# Mutating a minibinder against a Megasphaera elsdenii DUF1492 protein

The target is a DUF1492 domain-containing protein from Megasphaera elsdenii.

Target sequence: MSEAEEYLNTIRRLDARLRVKEHERKRLEDDICSLSAIDYSNSHVAGGKPLDISDKIARLDDIIRRANEEWDAFIDRRAEAASLIEQIEDPDQRDVLMGYYVWCFSWADVMADIGVGKTKLFELKRDAMAHFEVIYAKNAAFLKLRTQTDKDELERNGAN

Starting binder: MSEMKGMTVEQLIEYLRMGSEYLDKQIEILDEGKKTGDEDEVIRKLKELKEEYKKEREEFLKKV

Computed backbone of the complex, before any changes:
């Protein structure tokens, strides 16, 4: 896998990570909502709250804060990649890369959207990537650092 | 964690709800953008939402 393809693939990994974190966030919100409703009626009498709900609140804050940071990186990278892809002259080649790497569609969805079969899709992807590699090479040191930053962020959050 | 200090339980729940709603709205904008493929419109909407959230969050924190 070329460095240029790795740069684009990392955007797909950021998207996938955000989707997983959305599920975790929603589950924890449901837990806190249930506990908060019970604790609301009891906490005025008891004078304190269970350690469990306090831990869950702190954890939810951490998830939201980290998700905001990851979201910012994802949106910035999508916009950066889109501006690079836009330099490709062939609109079908642009559509292939935009659909798969920026919009994170499946290859099946990209084929349906463009109206091409598997053989033509492979040809378009090959040619699009060749053109993108030239564009990438003009700023390779900078874009390689972007890829590494995003990979480090993905590993940091994945270590949990 | 630092921003949660000094909040009542009610304020903490509201604060977290604001952040969660912000994330939900960002996802909704992206998913709607997939239907049209209009990346420029997605970028514009996300920028507007971010500014609205920053203002809302700042006003909330002033009351804490």
């Amino acid at each position: 896998m070329s460095e240029a393809e790795e740069y684009l693939n990392t955007i797909r990994r950021l998207d996938a990570r955000l989707r997983v974190k959305e599920h975790e966030r929603k589950r924890l919100e449901d837990d806190i909502c249930s506990l908060s409703a019970i604790d609301y009626s009891n906490s005025h009498v008891a004078g304190g709250k269970p350690l469990d709900i306090s831990d869950k609140i702190a954890r939810l804050d951490d998830i939201i804060r980290r998700a905001n940071e990851e979201w910012d990186a994802f949106i910035d990278r999508r916009a950066e990649a889109a501006s690079l892809i836009e330099q490709i002259e062939d609109p079908d080649q642009r559509d292939v890369l935009m659909g798969y790497y920026v919009w994170c569609f499946s290859w099946a969805d990209v084929m349906a959207d463009i109206g091409v079969g598997k053989t033509k899709l492979f040809e378009l992807k090959r040619d699009a990537m060749a053109h993108f590699e030239v564009i990438y090479a003009k700023n390779a040191a900078f874009l390689k650092l972007r890829t590494q930053t995003d990979k480090d962020e993905l590993e940091r959050n994945g270590a949990n | 964690m630092s921003e949660m200090k000094g909040m009542t339980v009610e304020q903490l729940i509201e604060y977290l709800r604001m952040g969660s709603e912000y994330l939900d709205k960002q996802i909704e904008i992206l998913d709607e953008g997939k239907k049209t493929g209009d990346e420029d419109e997605v970028i514009r909407k996300l920028k507007e939402l971010k500014e609205e959230y920053k203002k809302e969050r700042e006003e909330f924190l002033k009351k804490v």

All structures here are computer models, and every effect on binding is predicted from them rather than measured.

## Around the target's Arg78 and Arg25

For the binder's glutamate 39 to tyrosine, the predicted verdict is strongly unfavorable compared with the starting design, our initial reference. Glu39, on the binder's second helix, forms a salt bridge with the target's Arg78. Tyrosine instead packs against target residues Arg78, Ala79, Val102 and Trp103, and the binder shifts. The new packing apparently cannot replace the charge pair.

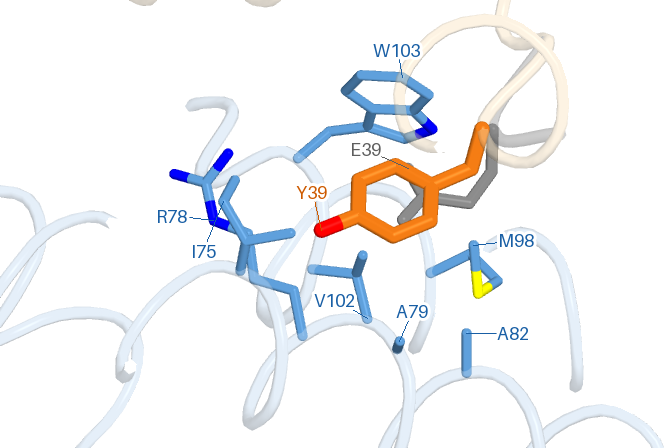
Glutamate 39 to tyrosine near the target's Arg78, Val102 and Trp103, with the old side chain gray, the new one orange and target residues blue. In every panel, a dashed line is a polar contact in that particular model; the discussion ignores those that don't recur across predictions.

As far as predicted binding goes, serine 20 to tryptophan with glutamine 26 to tryptophan is detrimental. Both sit on the first helix. Ser20 hydrogen-bonds to the target's Arg25 and Glu29, and Gln26 to its Trp71. The rings replace these bonds with packing, while the binder's Leu16, Leu23 and Ile27 each lose a partner. The bulk may disturb neighboring residues, though neither mutation can be singled out.

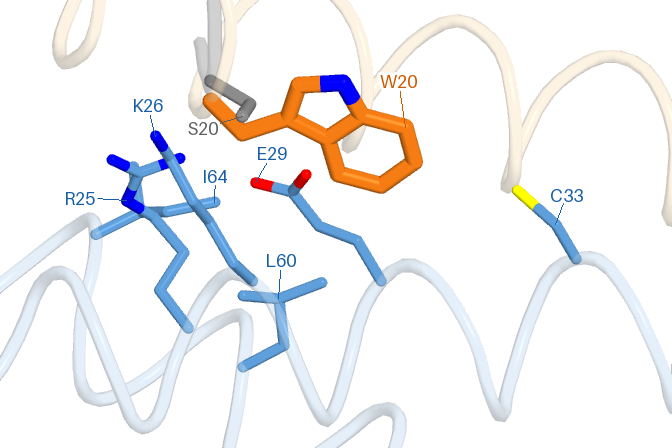
Serine 20 to tryptophan near the target's Arg25, Glu29, Cys33 and Leu60.

The glutamate 39 to arginine variant is predicted to bind far more weakly than the reference. It yields no reliable bound model, so its contacts are unknown. Swapping the acid that pairs with the target's Arg78 for a positive charge plausibly turns attraction into repulsion.

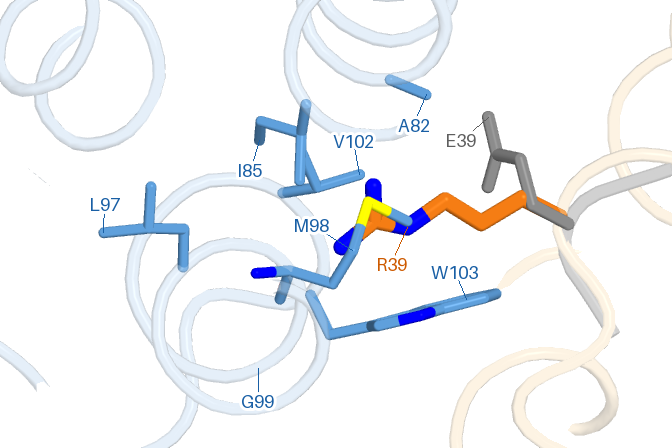
Glutamate 39 to arginine, overlaid on the earlier design's pose, near the target's Met98, Val102 and Trp103.

Against the reference, leucine 30 to glutamine with lysine 34 to glutamate comes out far worse in the prediction. Leu30 rests on the target's Trp71 and Phe74; glutamine keeps Phe74, loses Trp71 and hydrogen-bonds to the target's Asp15. Glu34 retains the lysine's packing on the target's Trp103 and Phe105 and removes a positive charge near its Arg19. That sounds helpful, so the lost Trp71 contact is a suspect, but the two effects are not separated.

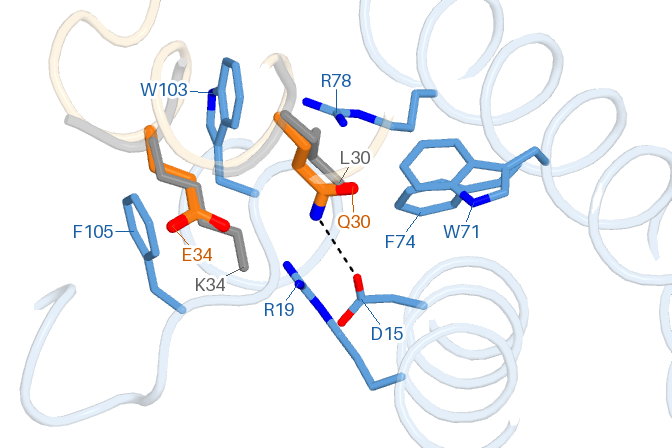
Leucine 30 to glutamine and lysine 34 to glutamate near the target's Asp15, Arg19, Trp71, Phe74 and Trp103.

## Along the binder's first helix

Predicted binding drops with isoleucine 13 to methionine plus leucine 16 to alanine. Ile13 only grazes the target's Ser36, whereas methionine packs against Ser36 and Ile57. Leu16 covers the target's Ile57, Leu60, Asp61 and Ile64, of which alanine reaches only Leu60. Uncovering this largely hydrophobic patch probably costs more than methionine adds.

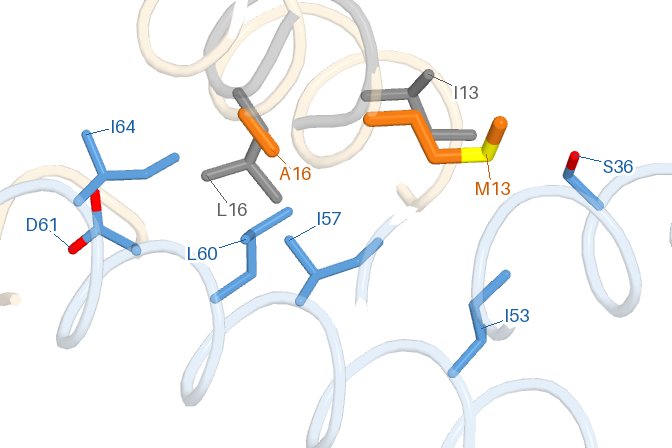
Leucine 16 to alanine and isoleucine 13 to methionine near the target's Ser36, Ile57, Leu60 and Ile64.

For glutamine 26 to glycine, the computed verdict is neutral. The hydrogen bond and nearly all of this residue's packing with the target's Trp71 disappear, while the binder's Glu39 gains contact with the target's Val102 and Trp103. Either the glutamine contributes little or adjustments elsewhere compensate.

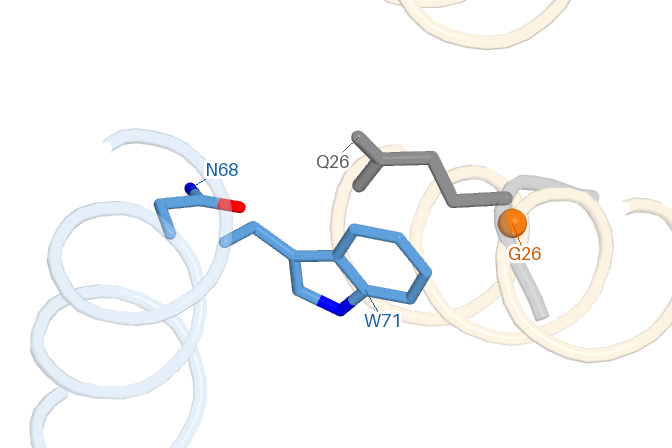
Glutamine 26 to glycine beside the target's Asn68 and Trp71.

In terms of predicted binding, aspartate 24 to arginine makes little difference. Asp24 forms salt bridges with the target's Arg25 and Lys26, while arginine just brushes the target's Glu22 and Arg25. Unlike at position 39, charge reversal is tolerated, perhaps because the long side chain can turn toward solvent.

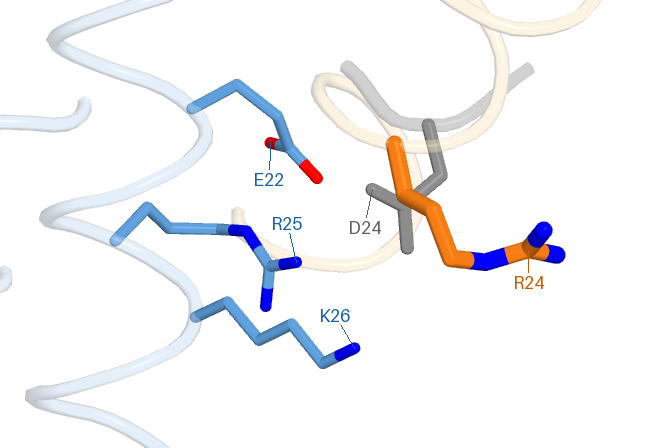
Aspartate 24 to arginine beside the target's Glu22, Arg25 and Lys26.

## Around the target's Trp71

The isoleucine 27 to valine variant is expected to bind about as well as the reference. Both side chains pack against the target's Glu22 and Trp71, so isoleucine's extra carbon seems to add little.

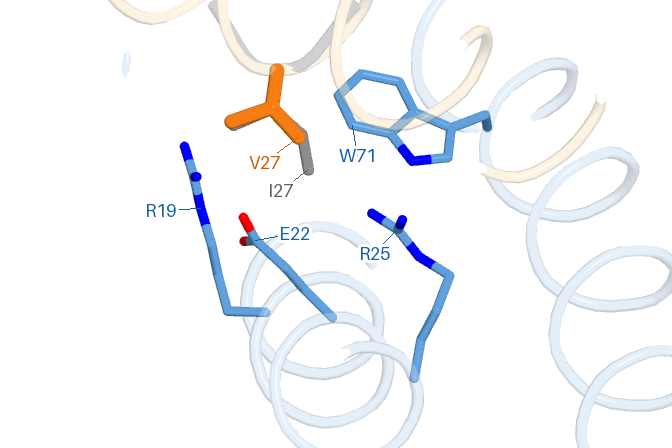
Isoleucine 27 to valine near the target's Glu22 and Trp71.

Set against the reference, leucine 30 to alanine with isoleucine 43 to valine is roughly equivalent in the prediction. Ala30 gives up the target's Phe74 but keeps Trp71. Position 43, on the second helix, only skims the target's Ala79 either way. A large hydrophobe at 30 therefore looks dispensable.

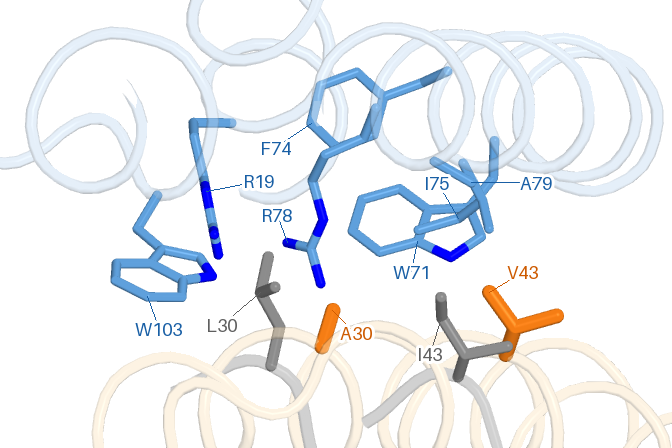
Leucine 30 to alanine and isoleucine 43 to valine near the target's Trp71, Phe74 and Ala79.

Predicted binding rises with leucine 30 to asparagine, and this variant becomes the reference. Like alanine, asparagine keeps the target's Trp71 and loses Phe74, but it also hydrogen-bonds to the target's Arg78. That bond is the likely gain, even though the binder's Asp31 loses its salt bridge to the target's Arg19. The longer glutamine bonded to the target's Asp15 instead, so reach seems to matter as well as polarity.

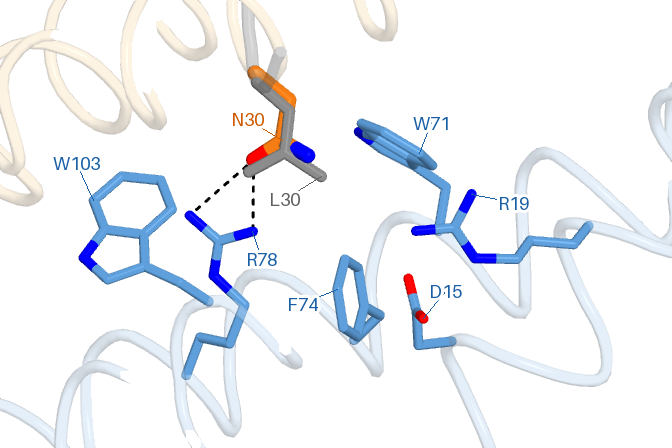
Leucine 30 to asparagine near the target's Trp71, Phe74 and Arg78.

## Between the target's Arg25 and Ile64

With Asn30 in place, the predicted verdict on leucine 23 to phenylalanine is strongly unfavorable. Leu23 nestles among the target's Arg25, Ile64, Ala67 and Asn68. The ring keeps Arg25 and Ala67 but trades the others for Leu18 and Glu22. The binder's Leu16, Ser20 and Asp24 also lose interactions, suggesting that the ring fits poorly and unsettles this stretch of helix.

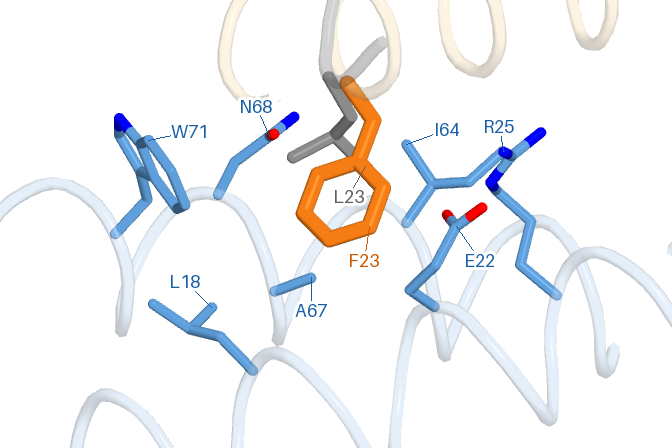
Leucine 23 to phenylalanine among the target's Leu18, Glu22, Arg25, Ile64 and Ala67.

As far as modelled binding goes, leucine 23 to methionine is detrimental, though less so. Methionine keeps the target's Arg25, Ile64 and Ala67 but misses Asn68, and the binder's Leu16 slips off the target's Ile64. Branched leucine may fit this setting better, but such small contact changes explain little.

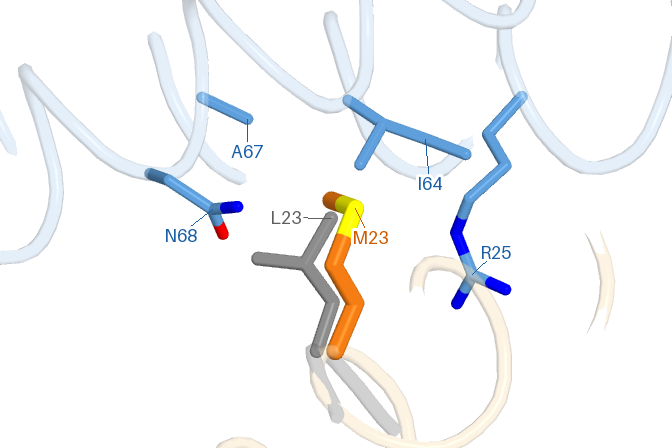
Leucine 23 to methionine among the target's Arg25, Ile64, Ala67 and Asn68.

## From the target's Leu18 to Trp103

The variant combining isoleucine 27 to phenylalanine and glutamate 48 to alanine is predicted to bind more strongly, and becomes the reference. Phe27 keeps the target's Glu22 and Trp71 and extends to its Leu18 and Arg19, while the binder's Asp31 regains the salt bridge to that arginine. Position 48 has no lasting target contact before or after. The ring probably helps by filling space that isoleucine and valine leave open, although the mutations are never tested apart.

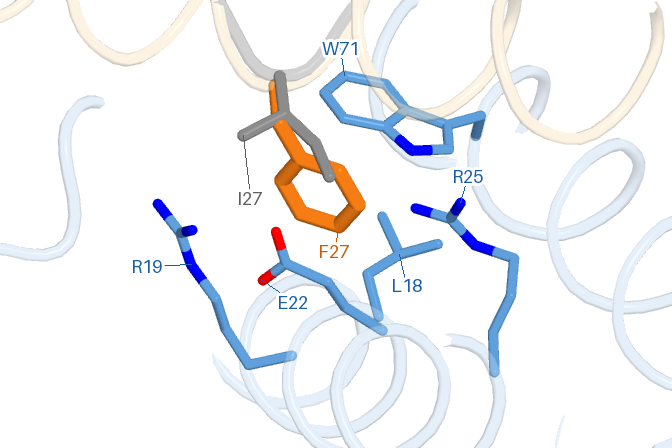
Isoleucine 27 to phenylalanine among the target's Leu18, Arg19, Glu22 and Trp71.

Relative to this reference, which carries Asn30, Phe27 and Ala48, leucine 23 to aspartate with asparagine 30 to tryptophan is computed to be worse. Asp23 forms a salt bridge with the target's Arg25 and a hydrogen bond to its Trp71, but abandons Ile64 and Ala67. Trp30 spreads over the target's Trp71, Phe74, Arg78, Trp103 and Cys104, hydrogen-bonding to Asp15 instead of Arg78. Either the charge in a partly hydrophobic site or the lost arginine bond could be responsible.

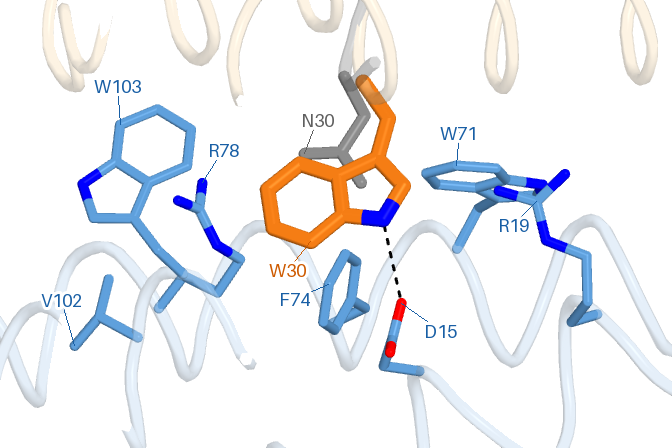
Asparagine 30 to tryptophan near the target's Asp15, Trp71, Phe74, Arg78 and Trp103.

## Partners of the target's two arginines, Arg25 and Arg78

Predicted binding stays about level with serine 20 to valine plus leucine 23 to methionine. Valine replaces serine's hydrogen bonds to the target's Arg25 and Glu29 with packing, and Met23 exchanges the target's Ile64 for Glu22. Methionine alone was unfavorable earlier, so its cost seems to depend on context, whether that is Val20 or the updated reference.

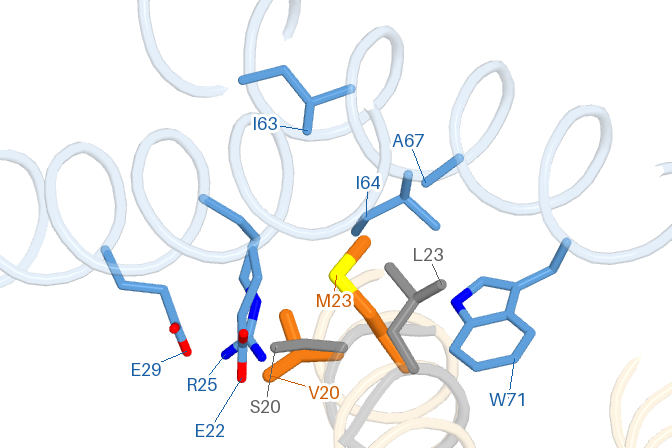
Leucine 23 to methionine and serine 20 to valine near the target's Glu22, Arg25, Glu29 and Ile64.

For glutamine 26 to aspartate with glutamate 39 to tryptophan, the predicted verdict is strongly unfavorable. Trp39 packs against the target's Met98 and Trp103 but loses the salt bridge to its Arg78, and the binder shifts. Asp26 stays on the target's Trp71, adding a hydrogen bond there and its own salt bridge to Arg78. Its effect is not isolated, but the result matches the other replacements of Glu39 and suggests that an acid elsewhere is no substitute.

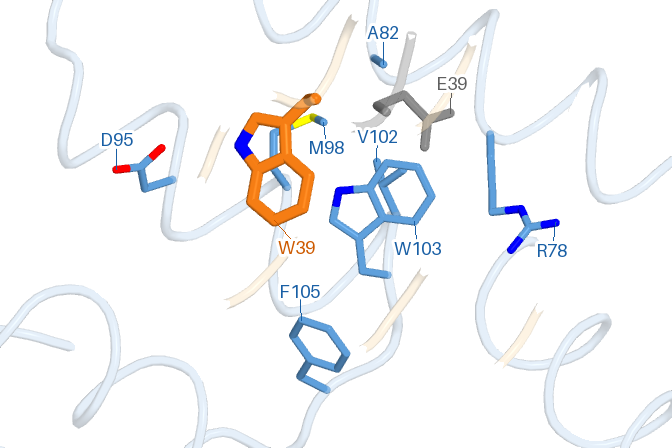
Glutamate 39 to tryptophan near the target's Arg78, Met98, Val102 and Trp103.

On its own, serine 20 to valine is neutral for predicted binding. Valine again packs against the target's Arg25 and Glu29, and the binder's Asp24 loses its salt bridge to the target's Lys26. Serine's hydrogen bonds appear replaceable by modest packing.

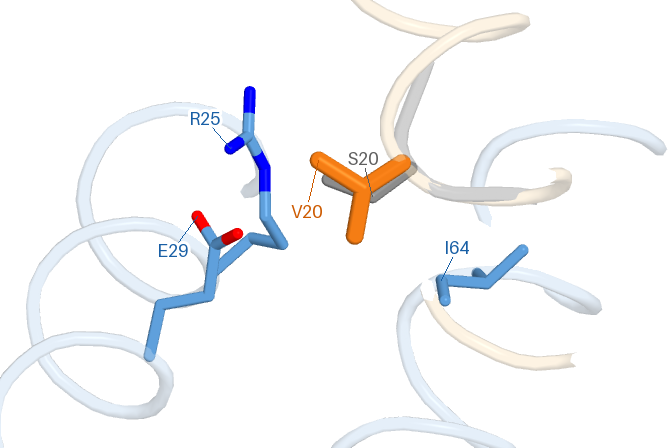
Serine 20 to valine beside the target's Arg25, Glu29 and Ile64.

## What the target wants from a binder

The best design carries leucine 30 to asparagine, isoleucine 27 to phenylalanine and glutamate 48 to alanine. It is predicted to bind far better than the starting design, with a confidently modelled interface.

Final binder: MSEMKGMTVEQLIEYLRMGSEYLDKQFEINDEGKKTGDEDEVIRKLKALKEEYKKEREEFLKKV

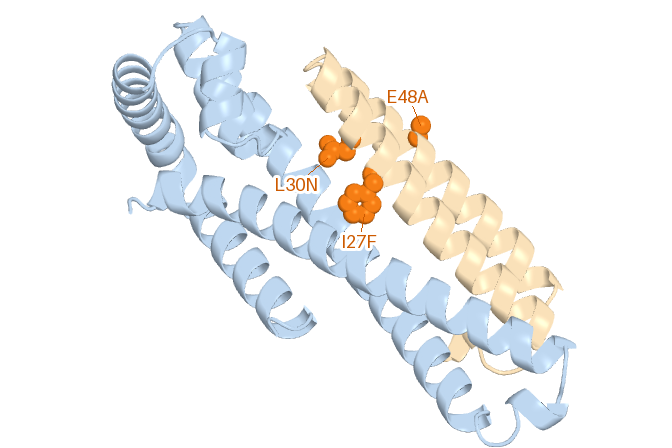
The final complex, with the target pale blue, the binder pale orange and side chains that differ from the start as orange spheres.

The predictions favor polar partners for the target's Arg78: glutamate at binder position 39 and the short amide of asparagine at 30, which also rests on the target's Trp71. They favor hydrophobic side chains sized to each site: leucine at 23 against the target's Arg25, Ile64 and Ala67, probably phenylalanine at 27 between its Leu18, Arg19, Glu22 and Trp71, and probably leucine at 16 near its Asp61.

The binder is more forgiving at 20, 24 and 26, where valine, arginine and glycine, respectively, leave predicted binding about level despite lost polar contacts. The clearest things to avoid are an aromatic or positive residue at 39 and phenylalanine at 23. Every variant that introduces tryptophan also fares worse in the predictions, though always alongside another mutation, so touching more of this target is no guarantee of a better design.